Antibody substitutions against the bacterial protein YaaA

The surface our antibody covers on YaaA, an S4 domain-containing protein, takes in a helix, several strands and their connecting loops, and it mixes greasy side chains with acidic ones. The binding effects and contacts I describe all come from computed structures rather than measurements.

Here is the target: MAQRVKIETEYIQLQQFLKLINLVSSGGEAKEIIQQGIIKVNGEVEIRRGRKLYSNDSIIIEDVDEFIII

Here is the starting antibody Fv: VH: QVQLQQPGSELVRPGASVKLSCKASGYLSSVFGTHWVKQRPGQGLEWIGNIQPKFGTTNYNEKFKRKATLTVDTSSNTAYMELSSLTSEDSAVYFCTVRSAEYWGQGTSVTVSS VL: DVVMTQTPLSLPVSLGDQASISCRSSQSLVGGNYWYERHWYLQKPGQSPKLLIYKISNRASGVPDRFSGSGSGTDFTLKISRVEAEDLGVYFCSQRINHTITFGGGTKLEIK

Here is the predicted structure of the unmutated complex.
């Protein structure tokens, strides 16, 4: 079951999402994880740390967990 | 690089429990889930389960659901597996691994002596 | 439950031979939001498994180019173009589907 993550804005960037869920503490850590190609947004691999995430977007991070934006 | 430190061996009595540790170190070592794998002498590898250190969520192989309990201490970056009601079938080497089994500990040899 | 069938169980070779090891998953994945990986490992006696090939065809750091991986659908294969003495040991495949890992039964590569 995907973890539900509430955002207070229209969207959140992928790099800020990783900080929001406390997976990483810095933009450098976020960039490194994203560029490894282990993140899928809505079923497609995402390598852009500025990718906008909206309500109902699905995020899968390999060996971490599944998330849905609400 | 991630390194995983496990104790070398444990000698335990039948019916007892044992708690195995797996201490992670290295860059981003606290990000990925820890998986546990069993290998009996001369046998293949069996996945036991995993635990995500950031969220505490667990997933178990059904075969081990009543045998193993996975926990994590985030302050020490150490994952634990407790094996209960030990029998001779539990004598094995137990590995921890992270990043989809890219990094492996050296394994703990558990011997359940009659 | 997913079963990984690895063949052969024992593979006797002469040094310099080509070797080929196969794994087949009992479950076919169809489209959807999955995360899955297929890897190959070499385990020497008394040691933990060492990653050789990740995500079907990518060599891990330090792995010689005589090792190659390929696969499609439910099947994937490890090939060694010229076996050397350091390549002897037990090879395992693995498949990860979301949080679950399944291992093949192993192939002992040995001198005949």
């Amino acid at each position: 079951m995907a973890q539900r993550v509430k955002i207070e804005t229209e969207y959140i960037q992928l790099q800020q999402f990783l900080k929001l869920i406390n997976l990483v503490s810095s933009g450098g850590e976020a960039k490194e994880i994203i560029q490894q190609g282990i993140i899928k947004v809505n079923g497609e691999v995402e390598i852009r740390r500025g990718r906008k995430l909206y309500s109902n977007d699905s995020i899968i991070i390999e060996d971490v967990d599944e998330f849905i934006i609400i | 690089q991630v390194q995983l430190q496990q104790p070398g061996s444990e000698l335990v009595r039948p019916g007892a429990s044992v708690k195995l540790s797996c201490k992670a170190s290295g860059y981003l070592s606290s990000v990925f889930g820890t998986h546990w794998v069993k290998q009996r002498p001369g046998q293949g590898l069996e996945w036991i389960g995993n635990i995500q250190p950031k969220f505490g969520t667990t997933n178990y192989n059904e075969k081990f659901k009543r045998k193993a309990t996975l926990t994590v201490d985030t302050s020490s970056n150490t994952a634990y597996m407790e094996l209960s009601s030990l029998t001779s079938e539990d004598s094995a080497v137990y590995f921890c691994t992270v990043r989809s089994a890219e990094y492996w500990g050296q394994g703990t040899s558990v011997t359940v002596s009659s | 439950d997913v079963v990984m069938t690895q063949t052969p169980l024992s593979l006797p070779v002469s040094l310099g031979d080509q070797a080929s090891i196969s794994c087949r998953s009992s479950q076919s994945l169809v489209g959807g939001n999955y995360w899955y990986e297929r890897h190959w490992y070499l385990q020497k006696p008394g040691q933990s498994p060492k990653l050789l090939i990740y995500k079907i065809s990518n060599r891990a750091s330090g792995v010689p180019d005589r090792f190659s991986g390929s696969g499609s659908g439910t099947d994937f294969t490890l090939k060694i173009s010229r076996v050397e003495a350091e390549d002897l040991g037990v090879y395992f495949c693995s498949q990860r589907i979301n949080h679950t890992i399944t291992f093949g039964g192993g192939t002992k590569l040995e001198i005949k």

Numbering runs sequentially along each chain, without an antibody numbering scheme. At the outset, heavy-chain loops cover the target's Leu23, Glu29, Ile33 and Val64, light-chain loops cover its Lys40, Ile60 and Glu62, and both chains meet its Asp63. Each design modifies the best one so far, which I call the incumbent.

1. Light-chain Arg96→Tyr, compared with the incumbent, is predicted to preserve affinity. In CDR-L3, arginine forms a salt bridge with the target's Asp63, whereas tyrosine rests against that residue and hydrogen-bonds to its backbone. Apparently the charge pair is replaceable. We keep the starting antibody.

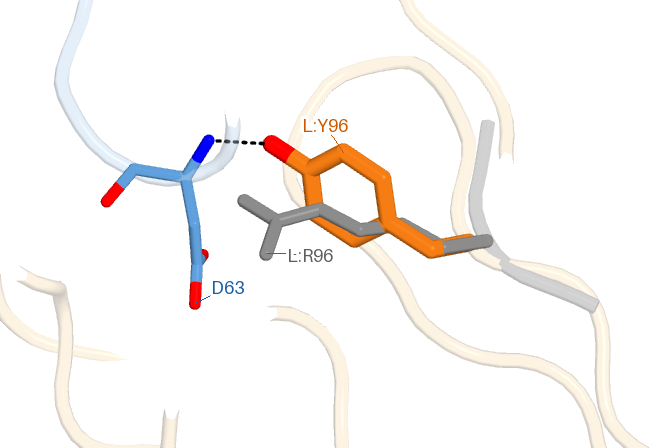
Light-chain Arg96→Tyr beside target Asp63, with the old side chain gray, the new one orange and the target blue. Here and below, any dashes link polar atoms that lie close in one sampled model; the text goes by what most predictions agree on, which may be fewer bonds.

2. The heavy-chain Arg99→Asp variant, set against the incumbent, is a far weaker binder in the model. This CDR-H3 arginine hydrogen-bonds to the target's Gln36 and, through its own backbone, to Asp63. The variant has no reliable modelled placement, but I suspect that a short, negative side chain is unwelcome near the target's acidic loop.

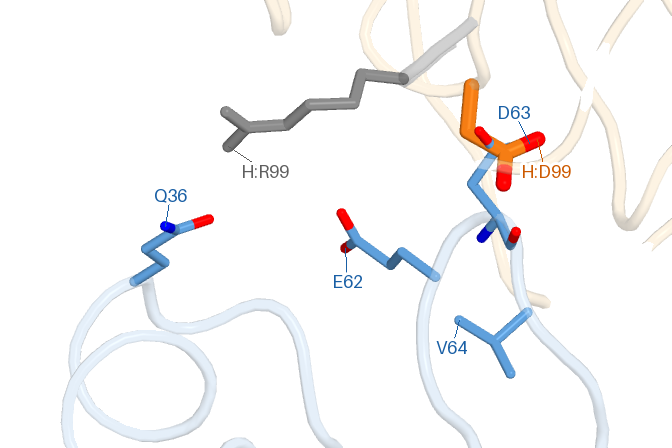
Heavy-chain Arg99→Asp, laid onto the earlier pose, with target Gln36, Glu62, Asp63 and Val64.

3. With heavy-chain Gln52→His and light-chain Arg96→Tyr together, interaction with the target is predicted to be favoured. Tyrosine behaves as before, and histidine, like glutamine, lies against the target's Val64. Nearby in CDR-H2, heavy-chain Lys54 and Phe55 gain contacts with target Leu23. Since the tyrosine alone is neutral, histidine probably makes the difference, by itself or in partnership, perhaps by seating its loop better. Both substitutions enter the new incumbent.

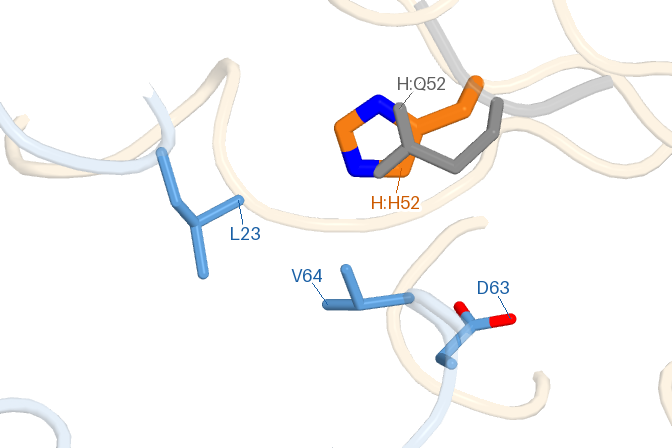
Heavy-chain Gln52→His with target Leu23, Asp63 and Val64.

4. If I had to sum up the prediction for light-chain Asn33→Phe in a word, it would be worse. The CDR-L1 asparagine only grazes the target's Asn42, Gly43 and Ile60, while phenylalanine leans on Asn42. That polar edge may be a poor home for a large hydrophobic ring, and we leave it behind.

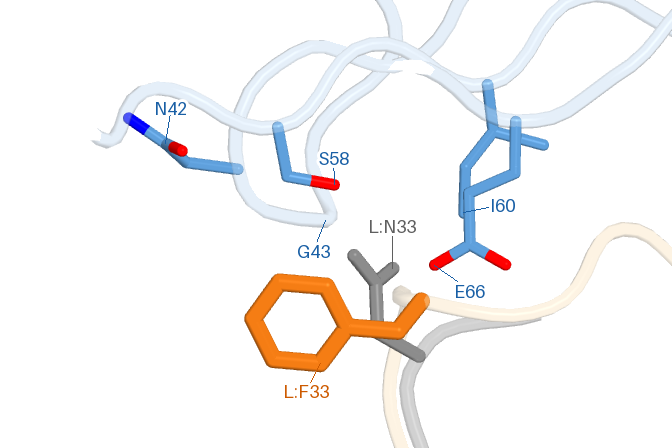
Light-chain Asn33→Phe with target Asn42, Gly43, Ser58, Ile60 and Glu66.

5. Heavy-chain Tyr27→Gln plus His35→Lys versus the incumbent: the predicted advantage goes to the incumbent. In CDR-H1, glutamine trades tyrosine's packing against the target's Glu29 and Glu32 for a hydrogen bond to Glu32. Lysine replaces histidine's hydrogen bond and packing at target Asp63 with a salt bridge. Lost packing may outweigh the new polar contacts, though we cannot blame either substitution separately.

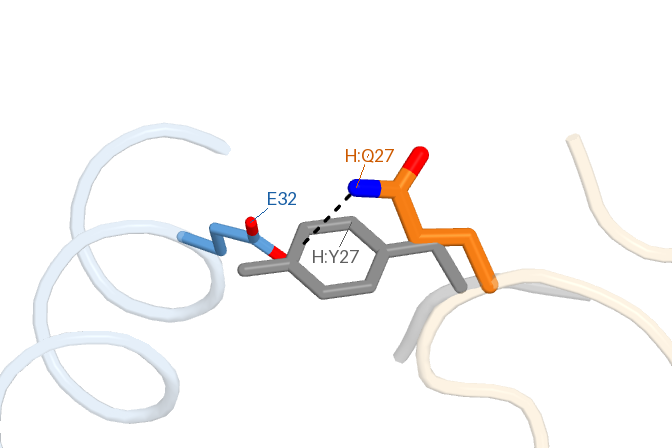
Heavy-chain Tyr27→Gln with target Glu32, the old binder laid onto the new pose.

6. Now we evaluate heavy-chain Phe55→Met, and the resulting binder is expected to be about as tight as the incumbent. Phenylalanine covers the target's hydrophobic Ile21, Leu23, Val64 and Phe67, and methionine reaches all but Ile21. A flexible greasy chain seems to serve about as well as a ring, so phenylalanine stays.

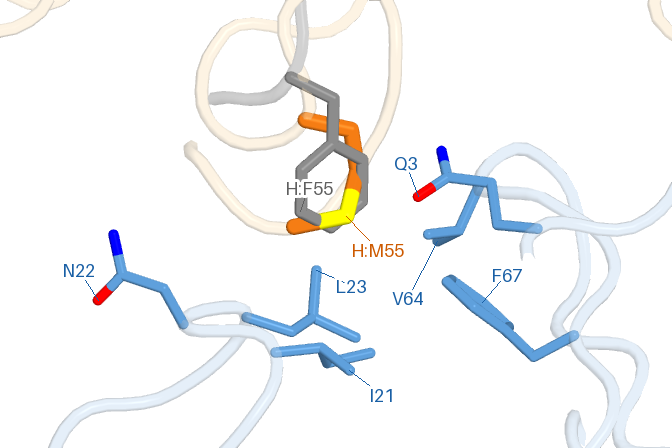
Heavy-chain Phe55→Met with target Ile21, Leu23, Val64 and Phe67.

7. Heavy-chain Tyr27→Phe with Phe55→Tyr is predicted to leave affinity near the incumbent's. Phe27 spreads onto the target's Val24 and Ile33, while neighbouring heavy-chain Leu28 loses its hold on the helix. Tyr55 keeps target Leu23 and hydrogen-bonds to the backbone of Ile21, but gives up other packing. Gains and losses may cancel, and neither substitution is kept.

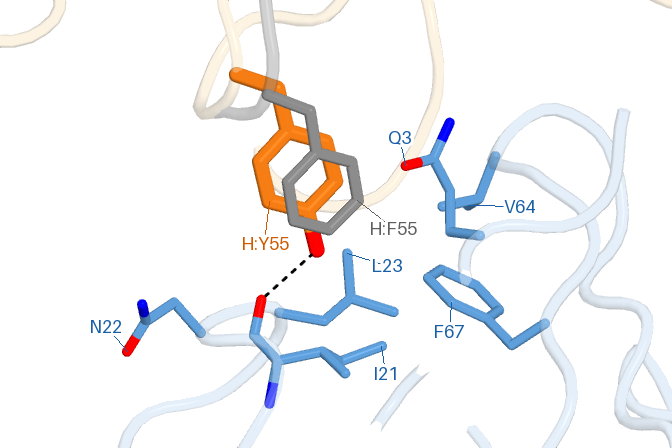
Heavy-chain Phe55→Tyr with target Ile21, Leu23, Val64 and Phe67.

8. The light-chain Glu37→Lys variant is modelled as equivalent to the incumbent. You might expect more, because a like-charge encounter with the target's Glu62 becomes a salt bridge. However, heavy-chain Gly33 and Arg99 lose their backbone hydrogen bonds with target Asp63 as contacts shift, which may offset the benefit. Glutamate stays.

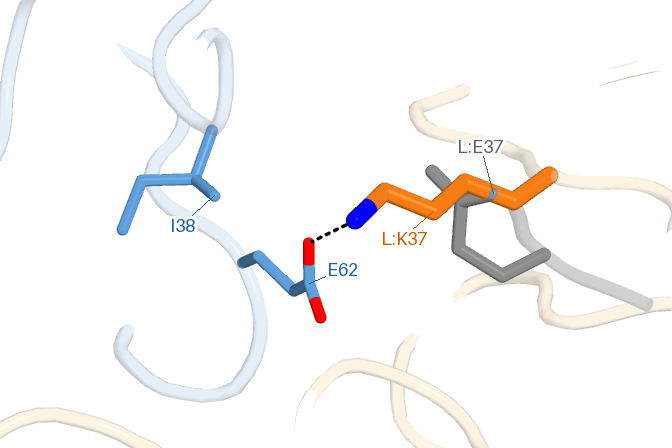
Light-chain Glu37→Lys with target Ile38 and Glu62.

9. Under heavy-chain Tyr27→Phe alone, the computed interaction is essentially unaffected. The ring still lies on the target's Glu29 and Glu32, and now meets Gly28 too. The hydroxyl therefore looks dispensable, but removing it earns no change of incumbent.

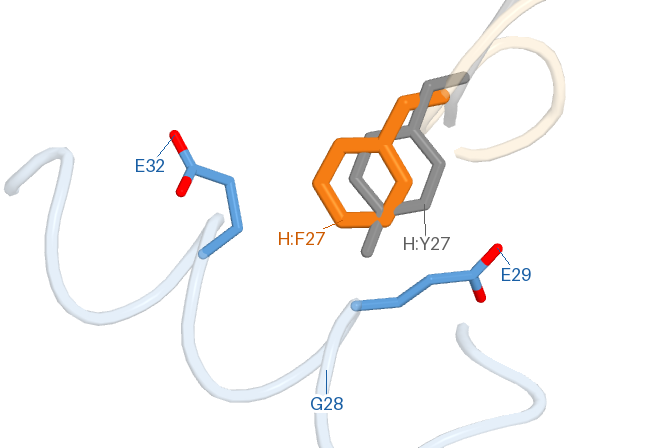
Heavy-chain Tyr27→Phe with target Gly28, Glu29 and Glu32.

10. My short summary of the prediction for heavy-chain His52→Trp is much worse. Tryptophan keeps the contact with target Val64 and extends to Asp65, but heavy-chain Lys54 loses its hydrogen bond to the Leu23 backbone, and heavy-chain Phe32 comes off Asp63. The larger ring plausibly pushes its neighbours out of position.

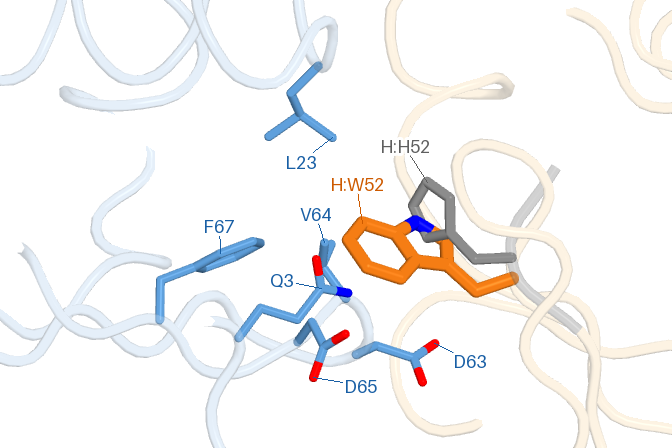
Heavy-chain His52→Trp with target Leu23, Asp63, Val64 and Asp65.

11. Heavy-chain Gly33→Asn versus the incumbent: a large predicted advantage to the variant. Glycine offers only a backbone-to-backbone hydrogen bond with the target's Asp63. Asparagine retains it and adds hydrogen bonds to the Asp63 side chain and the backbone of Asp63 and Val64. Light-chain Trp35 also gains bonds to the target backbone at Ile38 and Ile60. A short amide, able to donate and accept hydrogen bonds, seems well matched to this loop. This becomes the incumbent.

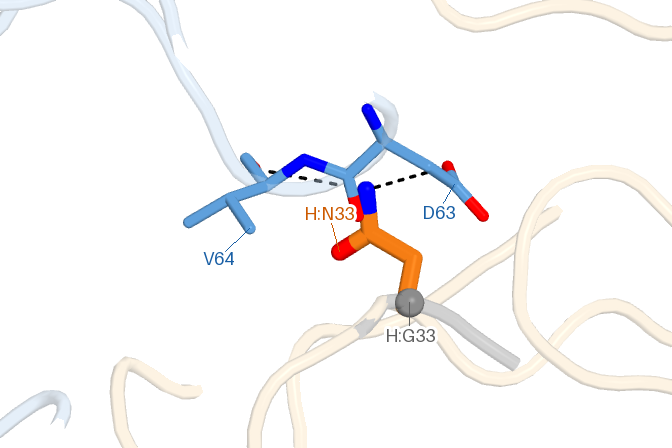
Heavy-chain Gly33→Asn with target Asp63 and Val64.

12. Here we evaluate light-chain Tyr34→Asn with Tyr96→Ser, and the modelled binder is about as tight as the incumbent. Position 34 bonds to the target's Lys40 through its backbone, which asparagine can do equally well. Serine gives up tyrosine's contact with target Asp63. Neither ring appears essential, but the incumbent stands.

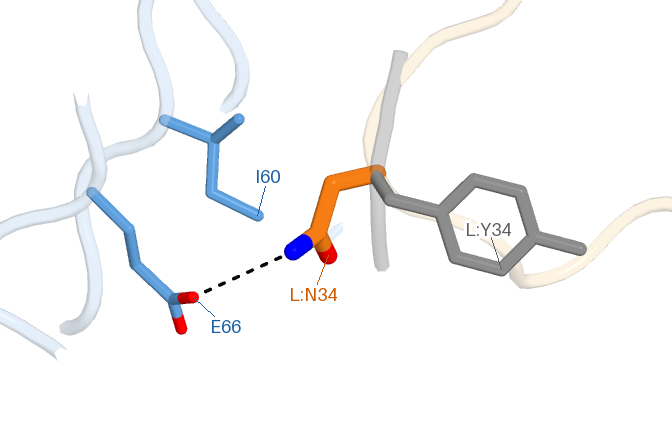
Light-chain Tyr34→Asn with target Ile60 and Glu66.

13. Heavy-chain Arg99→Gly is predicted to reduce affinity relative to the incumbent. The backbone hydrogen bond to target Asp63 survives, but the bond to Gln36 goes. Taken with the aspartate result, this suggests that arginine's reach and positive charge both help, so it stays.

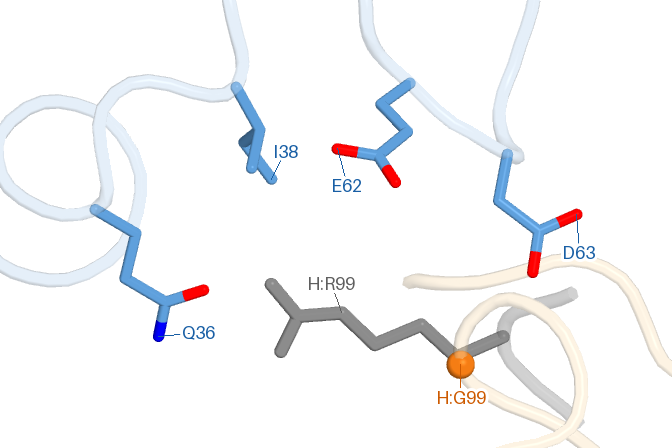
Heavy-chain Arg99→Gly with target Gln36, Ile38, Glu62 and Asp63.

14. The variant with heavy-chain Val31→Met and His52→Tyr is, by prediction, a far weaker binder than the incumbent. Valine sits against the target's Leu23 and Ile33, and histidine against Val64. Both replacements are bigger, so crowding is plausible, but the model finds no dependable arrangement and we cannot separate their effects.

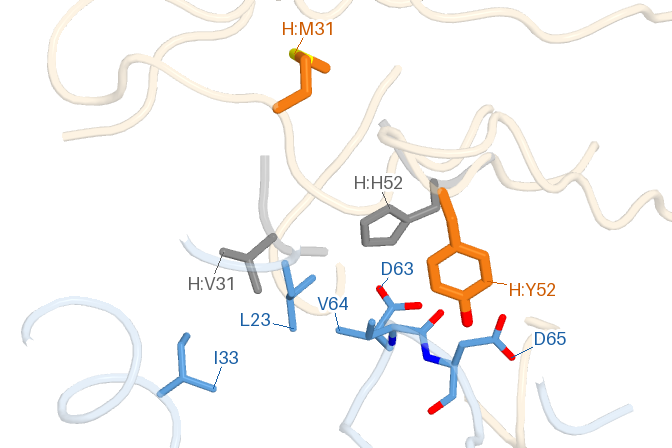
Heavy-chain Val31→Met and His52→Tyr, laid onto the earlier pose, with target Leu23, Ile33 and Val64.

15. Under light-chain Asn33→Thr, binding should be largely unaffected, according to the model. Asparagine merely brushes the target's Gly43 and Ile60, and threonine makes no lasting contact. This edge seems to tolerate small polar residues better than phenylalanine. We keep asparagine.

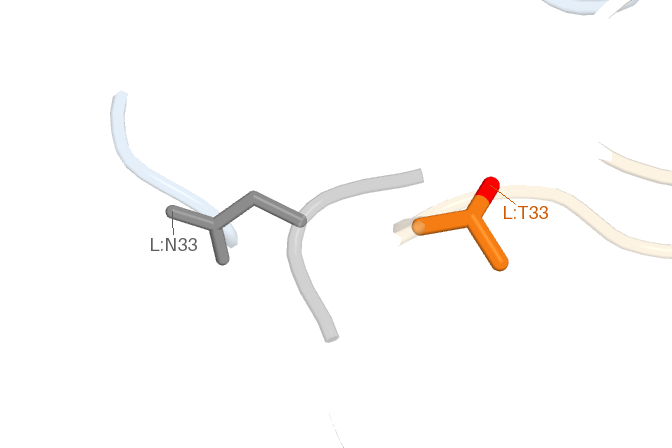
Light-chain Asn33→Thr, the old binder laid onto the new pose, with no target residue near enough to draw.

16. In a word, the prediction for light-chain Gly32→Gln with Tyr96→Lys is neutral. Glutamine gains a backbone hydrogen bond to the target's Lys40 where glycine had no steady contact, and lysine adds a salt bridge to the packing on target Asp63. These new contacts do not explain the flat result, although it fits the tolerance of position 96. The incumbent remains.

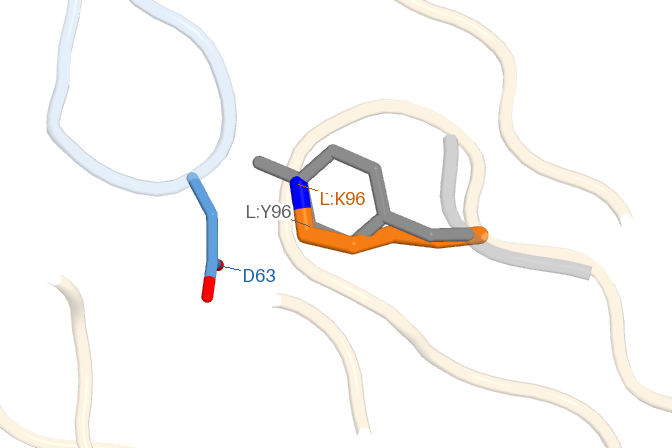
Light-chain Tyr96→Lys with target Asp63.

17. Heavy-chain His52→Phe versus the incumbent: a large predicted advantage to the incumbent. Histidine rests on target Val64, while the phenylalanine variant cannot be placed with confidence. Even this modestly larger ring fares badly, so I infer that the site prefers histidine's compactness, its polarity, or both.

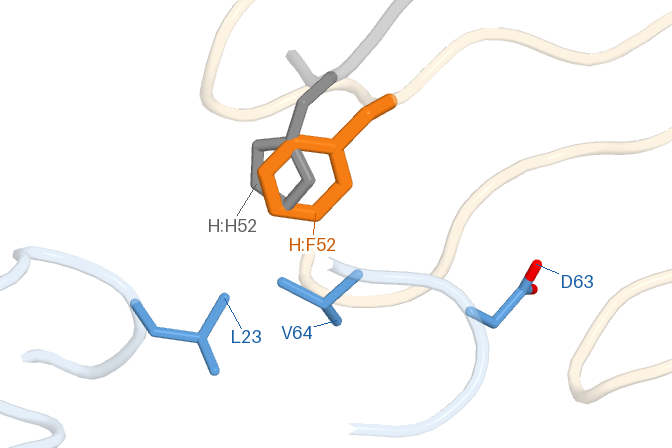
Heavy-chain His52→Phe with target Leu23, Asp63 and Val64.

The best overall is design 11, carrying heavy-chain Gly33→Asn and Gln52→His with light-chain Arg96→Tyr. Its modelled interface is confident, and it is predicted to bind far better than the starting antibody.

Here is its sequence: VH: QVQLQQPGSELVRPGASVKLSCKASGYLSSVFNTHWVKQRPGQGLEWIGNIHPKFGTTNYNEKFKRKATLTVDTSSNTAYMELSSLTSEDSAVYFCTVRSAEYWGQGTSVTVSS VL: DVVMTQTPLSLPVSLGDQASISCRSSQSLVGGNYWYERHWYLQKPGQSPKLLIYKISNRASGVPDRFSGSGSGTDFTLKISRVEAEDLGVYFCSQYINHTITFGGGTKLEIK

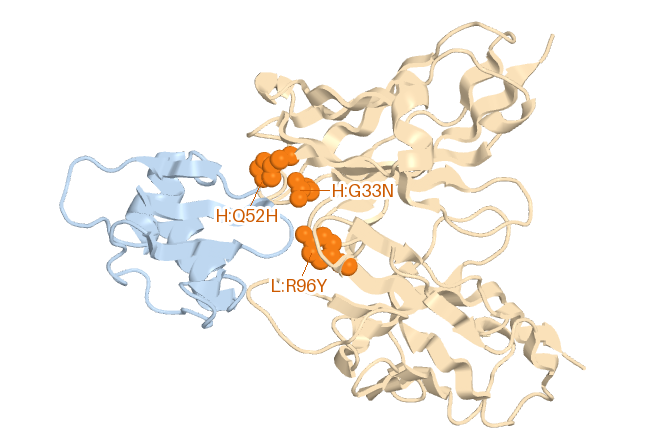
The whole final complex, with the target pale blue, the binder pale orange and side chains that differ from the start as orange spheres.

So what does this target want? The predictions favour close hydrogen bonding around its Asp63 and Val64, supplied by a short amide at heavy-chain 33 and supported by heavy-chain His35. They favour compact, polar histidine at heavy-chain 52 and long, positive arginine at heavy-chain 99. Heavy-chain 55 accepts phenylalanine or methionine over the hydrophobic patch, and heavy-chain 27 accepts either tyrosine or phenylalanine against the helix. Light-chain Trp35 makes broad contact around the target's Ile38 and Ile60, though it is never varied, while light-chain 96 is permissive.

The predictions argue against larger aromatics at heavy-chain 52, aspartate or glycine at heavy-chain 99, and phenylalanine at light-chain 33. And however inviting the target's Glu62 and Asp63 look, no design that adds a salt bridge to them improves predicted binding.